# Fitting a helical minibinder to a bacterial cupin

How does a binder grip a surface where oily side chains, charged groups and exposed backbone lie side by side? Covering a nonpolar patch is generally favorable, but covering a polar group takes away its water, and that has a price. This was the problem posed by our target, a bacterial cupin type-2 domain-containing protein.

The target sequence was: MPQYFIDPKTLPSKEIAPGTQIRVAYGDKIMLSFVEIQPGSLVPMHSHPHEQGGVCLEGSFEFTIGGETRIVRKGEGWMIPGGVVHSARGLDGEAYVLDIFYPHREEYK

The starting minibinder, 71 residues long, was: SREVRRALAELRRLVRELERKIRRKGKVPRPVRDWAAWARRQLRKADEEGGADLVFVRFAIQLARRLIRMA

Backbone model:
Amino acid sequence: MPQYFIDPKTLPSKEIAPGTQIRVAYGDKIMLSFVEIQPGSLVPMHSHPHEQGGVCLEGSFEFTIGGETRIVRKGEGWMIPGGVVHSARGLDGEAYVLDIFYPHREEYK
Amino acid sequence: SREVRRALAELRRLVRELERKIRRKGKVPRPVRDWAAWARRQLRKADEEGGADLVFVRFAIQLARRLIRMA
């Protein structure tokens, strides 16, 4: 039977940078990435061909996208076209984020 | 594979360069220092396992290059 429902707590955790952990679920086309960002964690500036949308689920973090920097708070989101450079930085508290990728990212699997 | 070995060698070179900059500067932001230590751990893991995921290593190379420019 297909599995329709996701509990992130049951997914394996992968560290993609010090203090930033992801748990992923994906179908044929899209990937959901549940991200925990510890205080002071840095995912350095980078880009990828995948389109990336998302929303901050808890806390806040600093997001730099295409040279524009914002503090992103609970309930706020983003849409990053493929190829646009971006970085993320943890602030004084933990943040919890949902990222959505199309197509799904092989390096996160 | 040969491509993975080349990528790991490049990542190792970049991590060594970053580590040298960290030592010379003395005042390096904690996230940069933490990233360098983390990257060294990934390289040790790859040595122990006899390889790594090529796509992940290439991602790490991109990050390392950015940090070297910032440091």
């Amino acid at each position: 039977m297909p599995q329709y429902f996701i509990d992130p707590k049951t997914l394996p955790s992968k560290e993609i940078a010090p203090g930033t952990q992801i748990r992923v679920a994906y179908g044929d086309k899209i990937m959901l990435s549940f991200v925990e960002i510890q205080p002071g964690s840095l995912v350095p500036m980078h880009s990828h061909p995948h389109e990336q949308g998302g929303v901050c689920l808890e806390g806040s973090f600093e997001f730099t996208i295409g040279g524009e920097t914002r503090i992103v708070r609970k309930g706020e989101g983003w849409m990053i076209p493929g190829g646009v450079v971006h970085s993320a930085r943890g602030l004084d508290g933990e943040a919890y984020v949902l990222d959505i990728f199309y197509p799904h990212r092989e390096e996160y699997k | 594979s040969r491509e993975v070995r080349r990528a790991l060698a490049e990542l190792r070179r970049l991590v060594r360069e970053l580590e040298r900059k960290i030592r010379r500067k003395g005042k390096v932001p904690r996230p940069v220092r933490d990233w360098a230590a983390w990257a060294r751990r990934q390289l040790r893991k790859a040595d122990e396992e006899g390889g790594a995921d090529l796509v992940f290593v290439r991602f790490a190379i991109q990050l390392a290059r950015r940090l070297i420019r910032m440091a």

The binder's second and third helices faced the site. All structures and outcomes here were computed rather than measured, with each change in binding reflecting how a structure prediction judged that variant's interface. Each round made one substitution in the baseline, the best design up to that point.

## The two contact helices

We began in helix 2 with W35K, and computed binding went down. The binder's Trp35 had rested against the target's Pro18 and Pro44, whereas the lysine variant could not be placed reliably. Proline rings pair well with aromatic faces, and a flexible, charged chain was probably a poor substitute. Trp35 stayed.

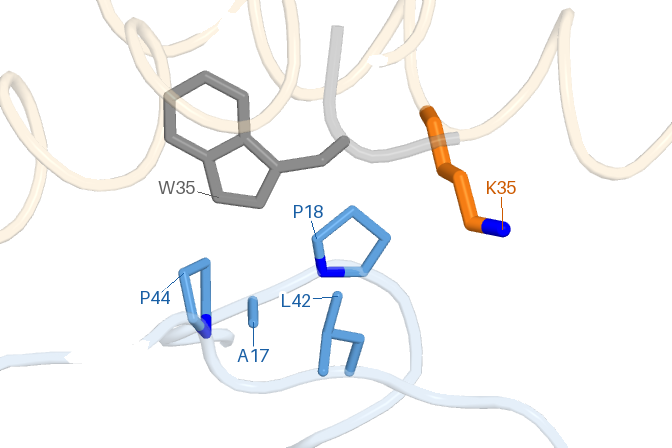
W35K is shown near target Pro18 and Pro44, with the old side chain in gray, the new one in orange and target residues in blue. Each close-up shows one of several predicted models, with close polar atoms joined by dashes; the description keeps to bonds found in a majority of the models.

Next came V55A in helix 3, which sent computed binding sharply up. Val55 had touched the target's Glu107, while alanine met both Glu106 and Glu107. A smaller side chain may have let the binder settle more comfortably against this acidic helical segment, and alanine also suits a helix better than valine does. Ala55 entered the baseline.

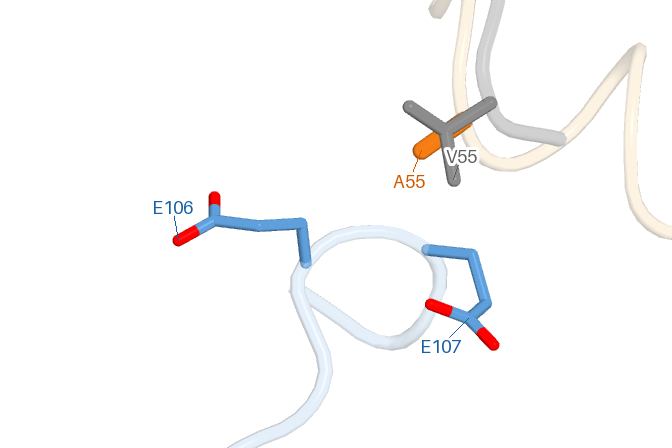
V55A is shown beside target Glu106 and Glu107.

Q62R, farther along helix 3, was expected to hurt and was dropped. Gln62 had lain against the target's His46 and hydrogen-bonded to the backbone of Ser47. Arginine traded those contacts for a salt bridge with the target's Glu107, which also brought it near the positive Arg105. The new ion pair apparently did not repay the repulsion and the lost contacts.

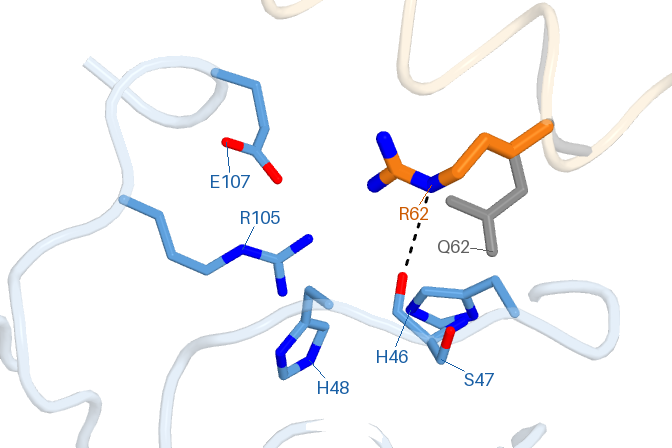
Q62R is shown among target His46, Ser47, Arg105 and Glu107.

## The target's strand and neighboring loop

With W38L in helix 2, computed binding fell steeply. Trp38 had covered the target from Glu15 through Ile16 and Ala17 to Pro18, making a hydrogen bond to Glu15. The leucine variant had no dependable placement, so its contacts could not be read, but being hydrophobic seemed insufficient here. The baseline kept tryptophan.

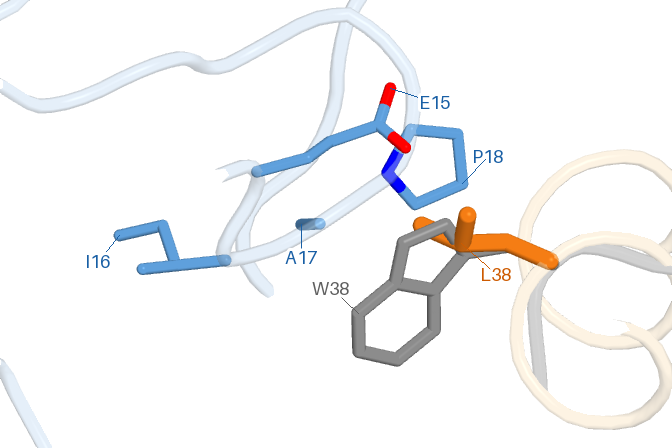
W38L is laid onto the earlier design's pose beside target Glu15 through Pro18.

Another substitution there, W38N, was also expected to hurt badly and was discarded. Again the binder's position was uncertain. Asparagine can form hydrogen bonds, but its small amide presumably could not replace a broad ring spread across that stretch of the target.

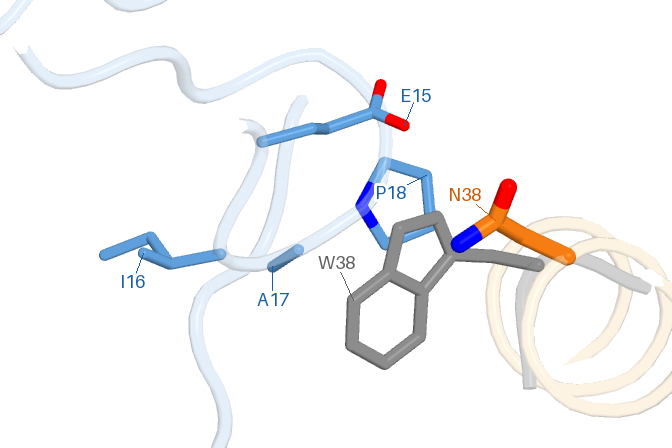
W38N is overlaid on the earlier design's pose, with target Glu15, Ile16, Ala17 and Pro18.

Back on helix 3, Q62V lowered computed binding. Valine only grazed the target's His46, and its side chain could offer no hydrogen bond to Ser47. Taken with the arginine result, this suggested that glutamine had a useful combination of reach and neutral polarity for this loop. Gln62 remained.

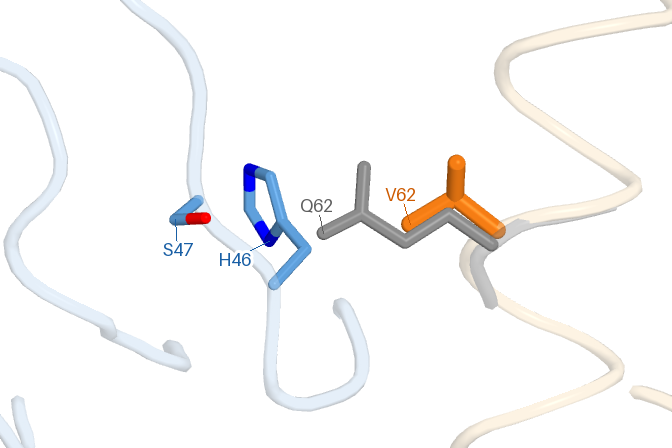
Q62V is shown next to target His46 and Ser47.

One helical turn away, R66S raised computed binding and was carried forward. Arg66 had leaned on the target's Met45. Serine kept that contact and added a hydrogen bond to the Met45 backbone. Either the new bond or the removal of a long, charged side chain could have been responsible, and this round alone could not separate them.

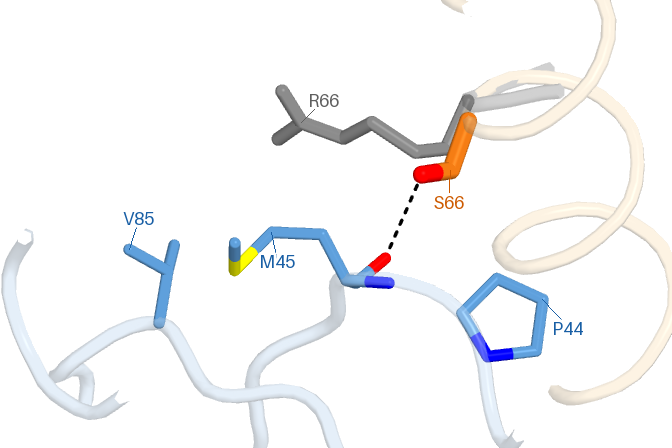
R66S is shown with target Pro44, Met45 and Val85.

W38F, in helix 2, left computed binding about where it was. Phenylalanine covered the same target residues, Glu15 through Pro18, without the hydrogen bond, and elsewhere the binder's Phe59 gained a contact with the target's Tyr108. Set beside leucine and asparagine, it suggested that an aromatic face mattered more than the bond. Trp38 stayed in the baseline.

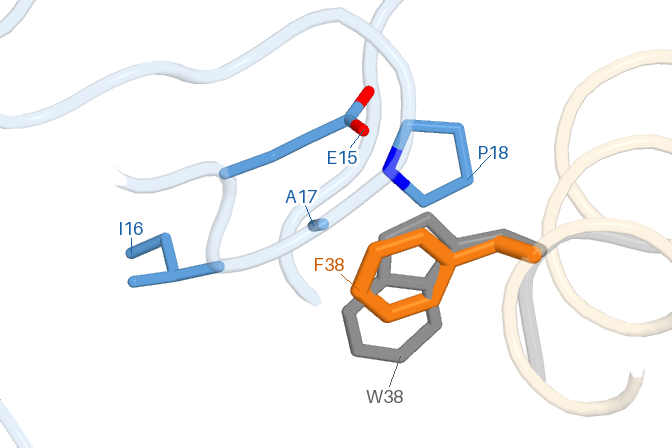
W38F is shown against the target stretch from Glu15 to Pro18.

## Around the target's Pro44

The helix 3 substitution L63Q was expected to help, and it joined the baseline. Leu63 had sat against the target's Pro44 and His46. Glutamine kept the Pro44 contact, gave up His46 and hydrogen-bonded to the backbone of Ile16. It thus linked the target's loop and strand, plausibly satisfying a polar backbone group that leucine could not.

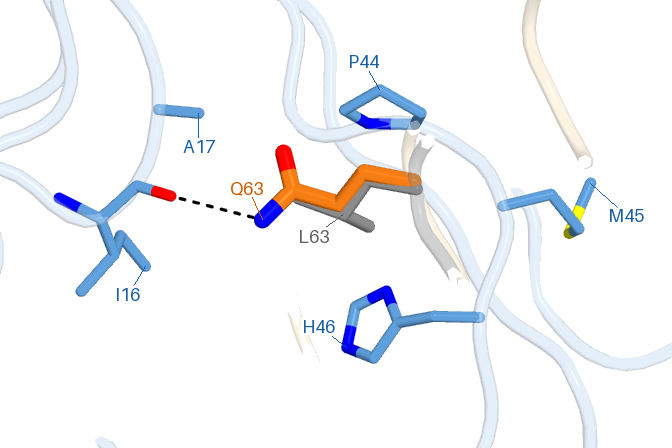
L63Q is shown among target Ile16, Pro44 and His46.

S66P made little difference to computed binding, so Ser66 was retained. Proline lost serine's hydrogen bond and merely brushed the target's Pro44 and Met45. Since it did about as well anyway, the earlier gain at this position probably owed more to removing arginine's bulk or charge than to adding a bond.

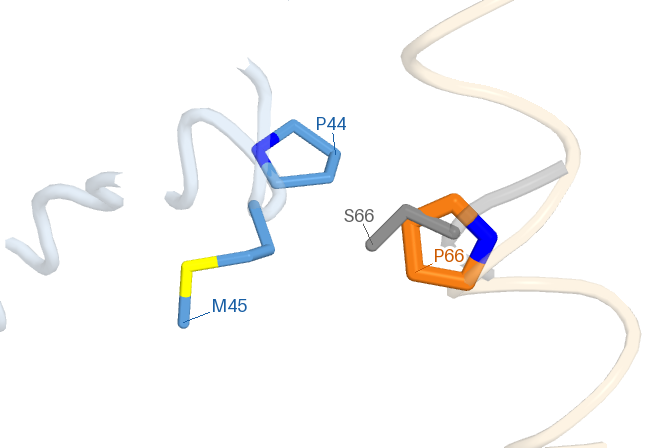
S66P is shown beside target Pro44 and Met45.

At the next position, L67V moved computed binding up and became part of the baseline. Valine touched the target's Pro44, just as leucine had, while the binder's Met70 gained a contact with the target's Leu42. The shorter side chain may have allowed the end of helix 3 to lie closer to the loop.

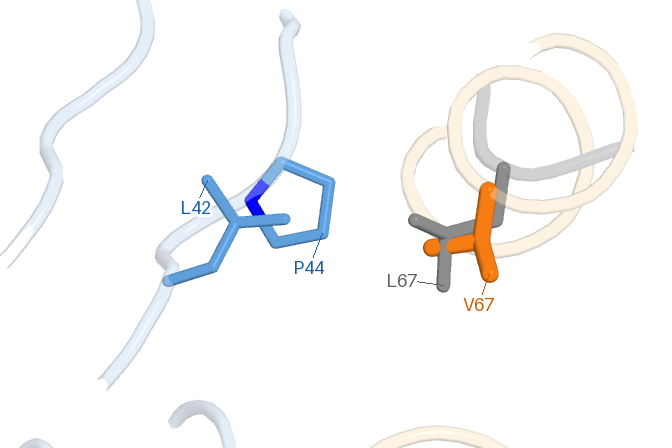
L67V is shown with target Leu42 and Pro44.

## The charged patch and the rim

Computed binding went down with F59D, in the middle of helix 3. Phe59 had lain against the target's His46 and Glu107. Aspartate formed a salt bridge with the target's Arg105 but sat near the negative Glu107, and the binder's Phe56 lost its contact with the target's Ile16. As with arginine at position 62, attracting one of these opposite charges seemed to mean approaching the other. Phe59 was kept.

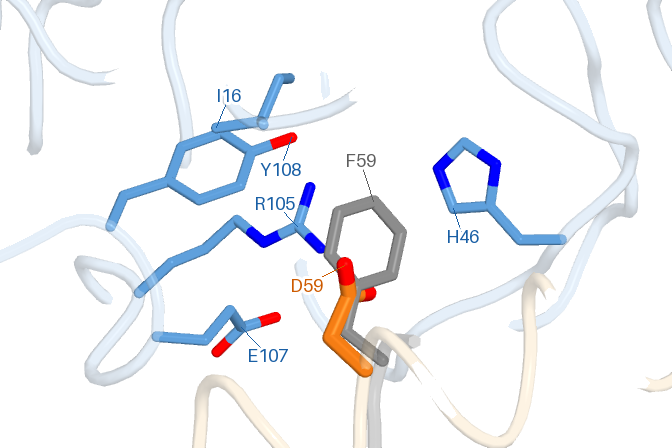
F59D is shown among target His46, Arg105, Glu107 and Tyr108.

A55P was expected neither to help nor to hurt appreciably, and Ala55 stayed. Proline met the target's Glu106 and Glu107 as alanine had. It is compact and often tolerated near the start of a helix, which may explain why it fitted where branched valine had done less well.

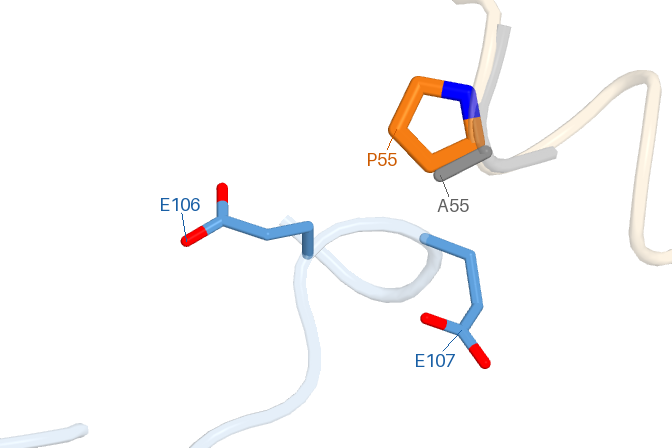
A55P is shown next to target Glu106 and Glu107.

On helix 2, the charge reversal D34R left computed binding essentially level. Asp34 had touched the target's Pro18, while arginine instead hydrogen-bonded to the backbone of the target's Gly40. One contact may have offset the other, with no evident preference for either charge. The baseline retained Asp34.

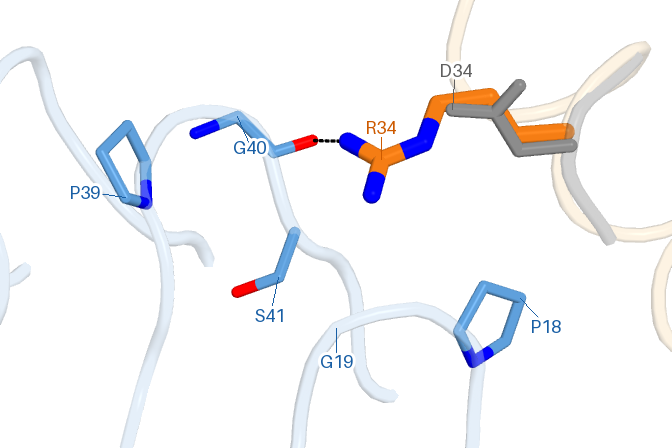
D34R is shown near target Pro18, Pro39 and Gly40.

## Between the target's Ile16 and His46

Q63I, on helix 3, brought computed binding down and was set aside. Isoleucine touched the target's Pro44 and His46, much as the original leucine had, but lacked glutamine's bond to the Ile16 backbone. The binder's Ser66 also stopped nestling against the target's Met45. This supported the idea that position 63 benefited from reaching the strand with a polar group.

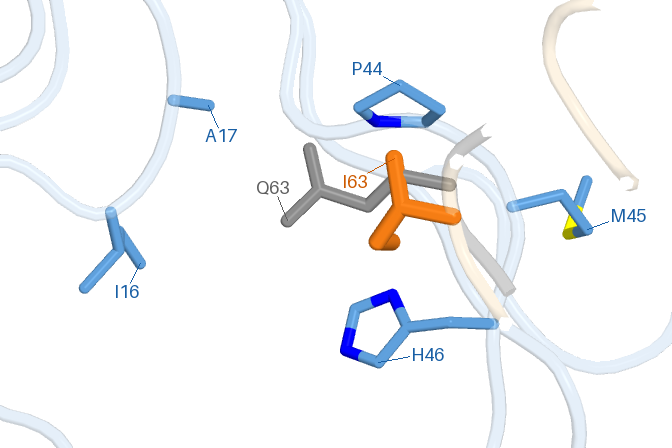
Q63I is shown with target Ile16, Pro44, Met45 and His46.

Q63W was expected to hurt severely, and Gln63 stayed. Tryptophan contacted the target's Ile16, Val43, Pro44 and His46, and even hydrogen-bonded to His46, but the bond to the Ile16 backbone was gone. These contacts alone did not explain so large a fall, although the ring may have been too bulky for the space.

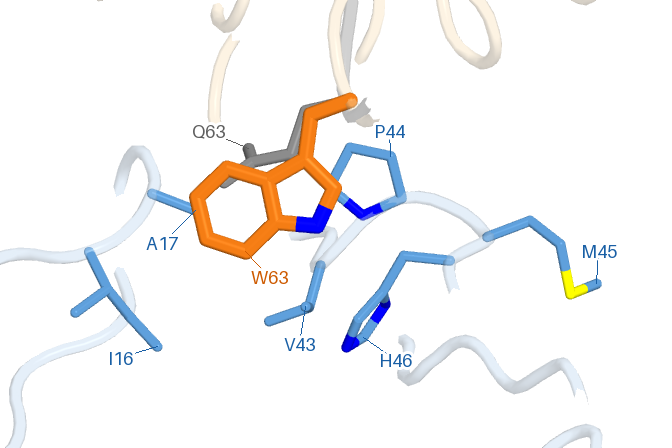
Q63W is shown among target Ile16, Val43, Pro44 and His46.

## The interface as a whole

The best design carried V55A, L63Q, R66S and L67V. Its computed binding was far above that of the start, and its interface was predicted with confidence.

Its sequence was: SREVRRALAELRRLVRELERKIRRKGKVPRPVRDWAAWARRQLRKADEEGGADLAFVRFAIQQARSVIRMA

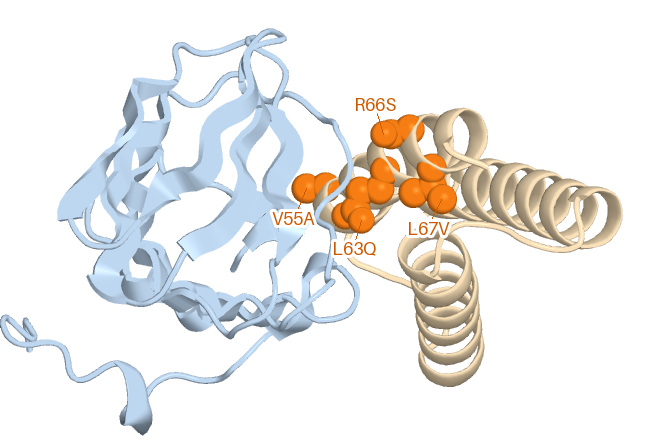
The whole final complex is shown with the target in pale blue, the binder in pale orange and the side chains that differ from the start as orange spheres.

So what did this target want from a binder? On helix 2, the predictions favored aromatic faces: Trp35 against the target's Pro18 and Pro44, and tryptophan or phenylalanine at position 38 along Glu15 through Pro18. On helix 3, they favored Phe59 against the target's His46 and Glu107, with glutamines at 62 and 63 to reach the backbone of Ser47 and Ile16. Around these they preferred compact residues: alanine or proline at 55, serine or proline at 66, and valine at 67.

The predictions argued against giving up those aromatic rings, placing a charge beside the target's Arg105 and Glu107, or replacing either glutamine with a hydrophobic side chain, above all a bulky one at position 63.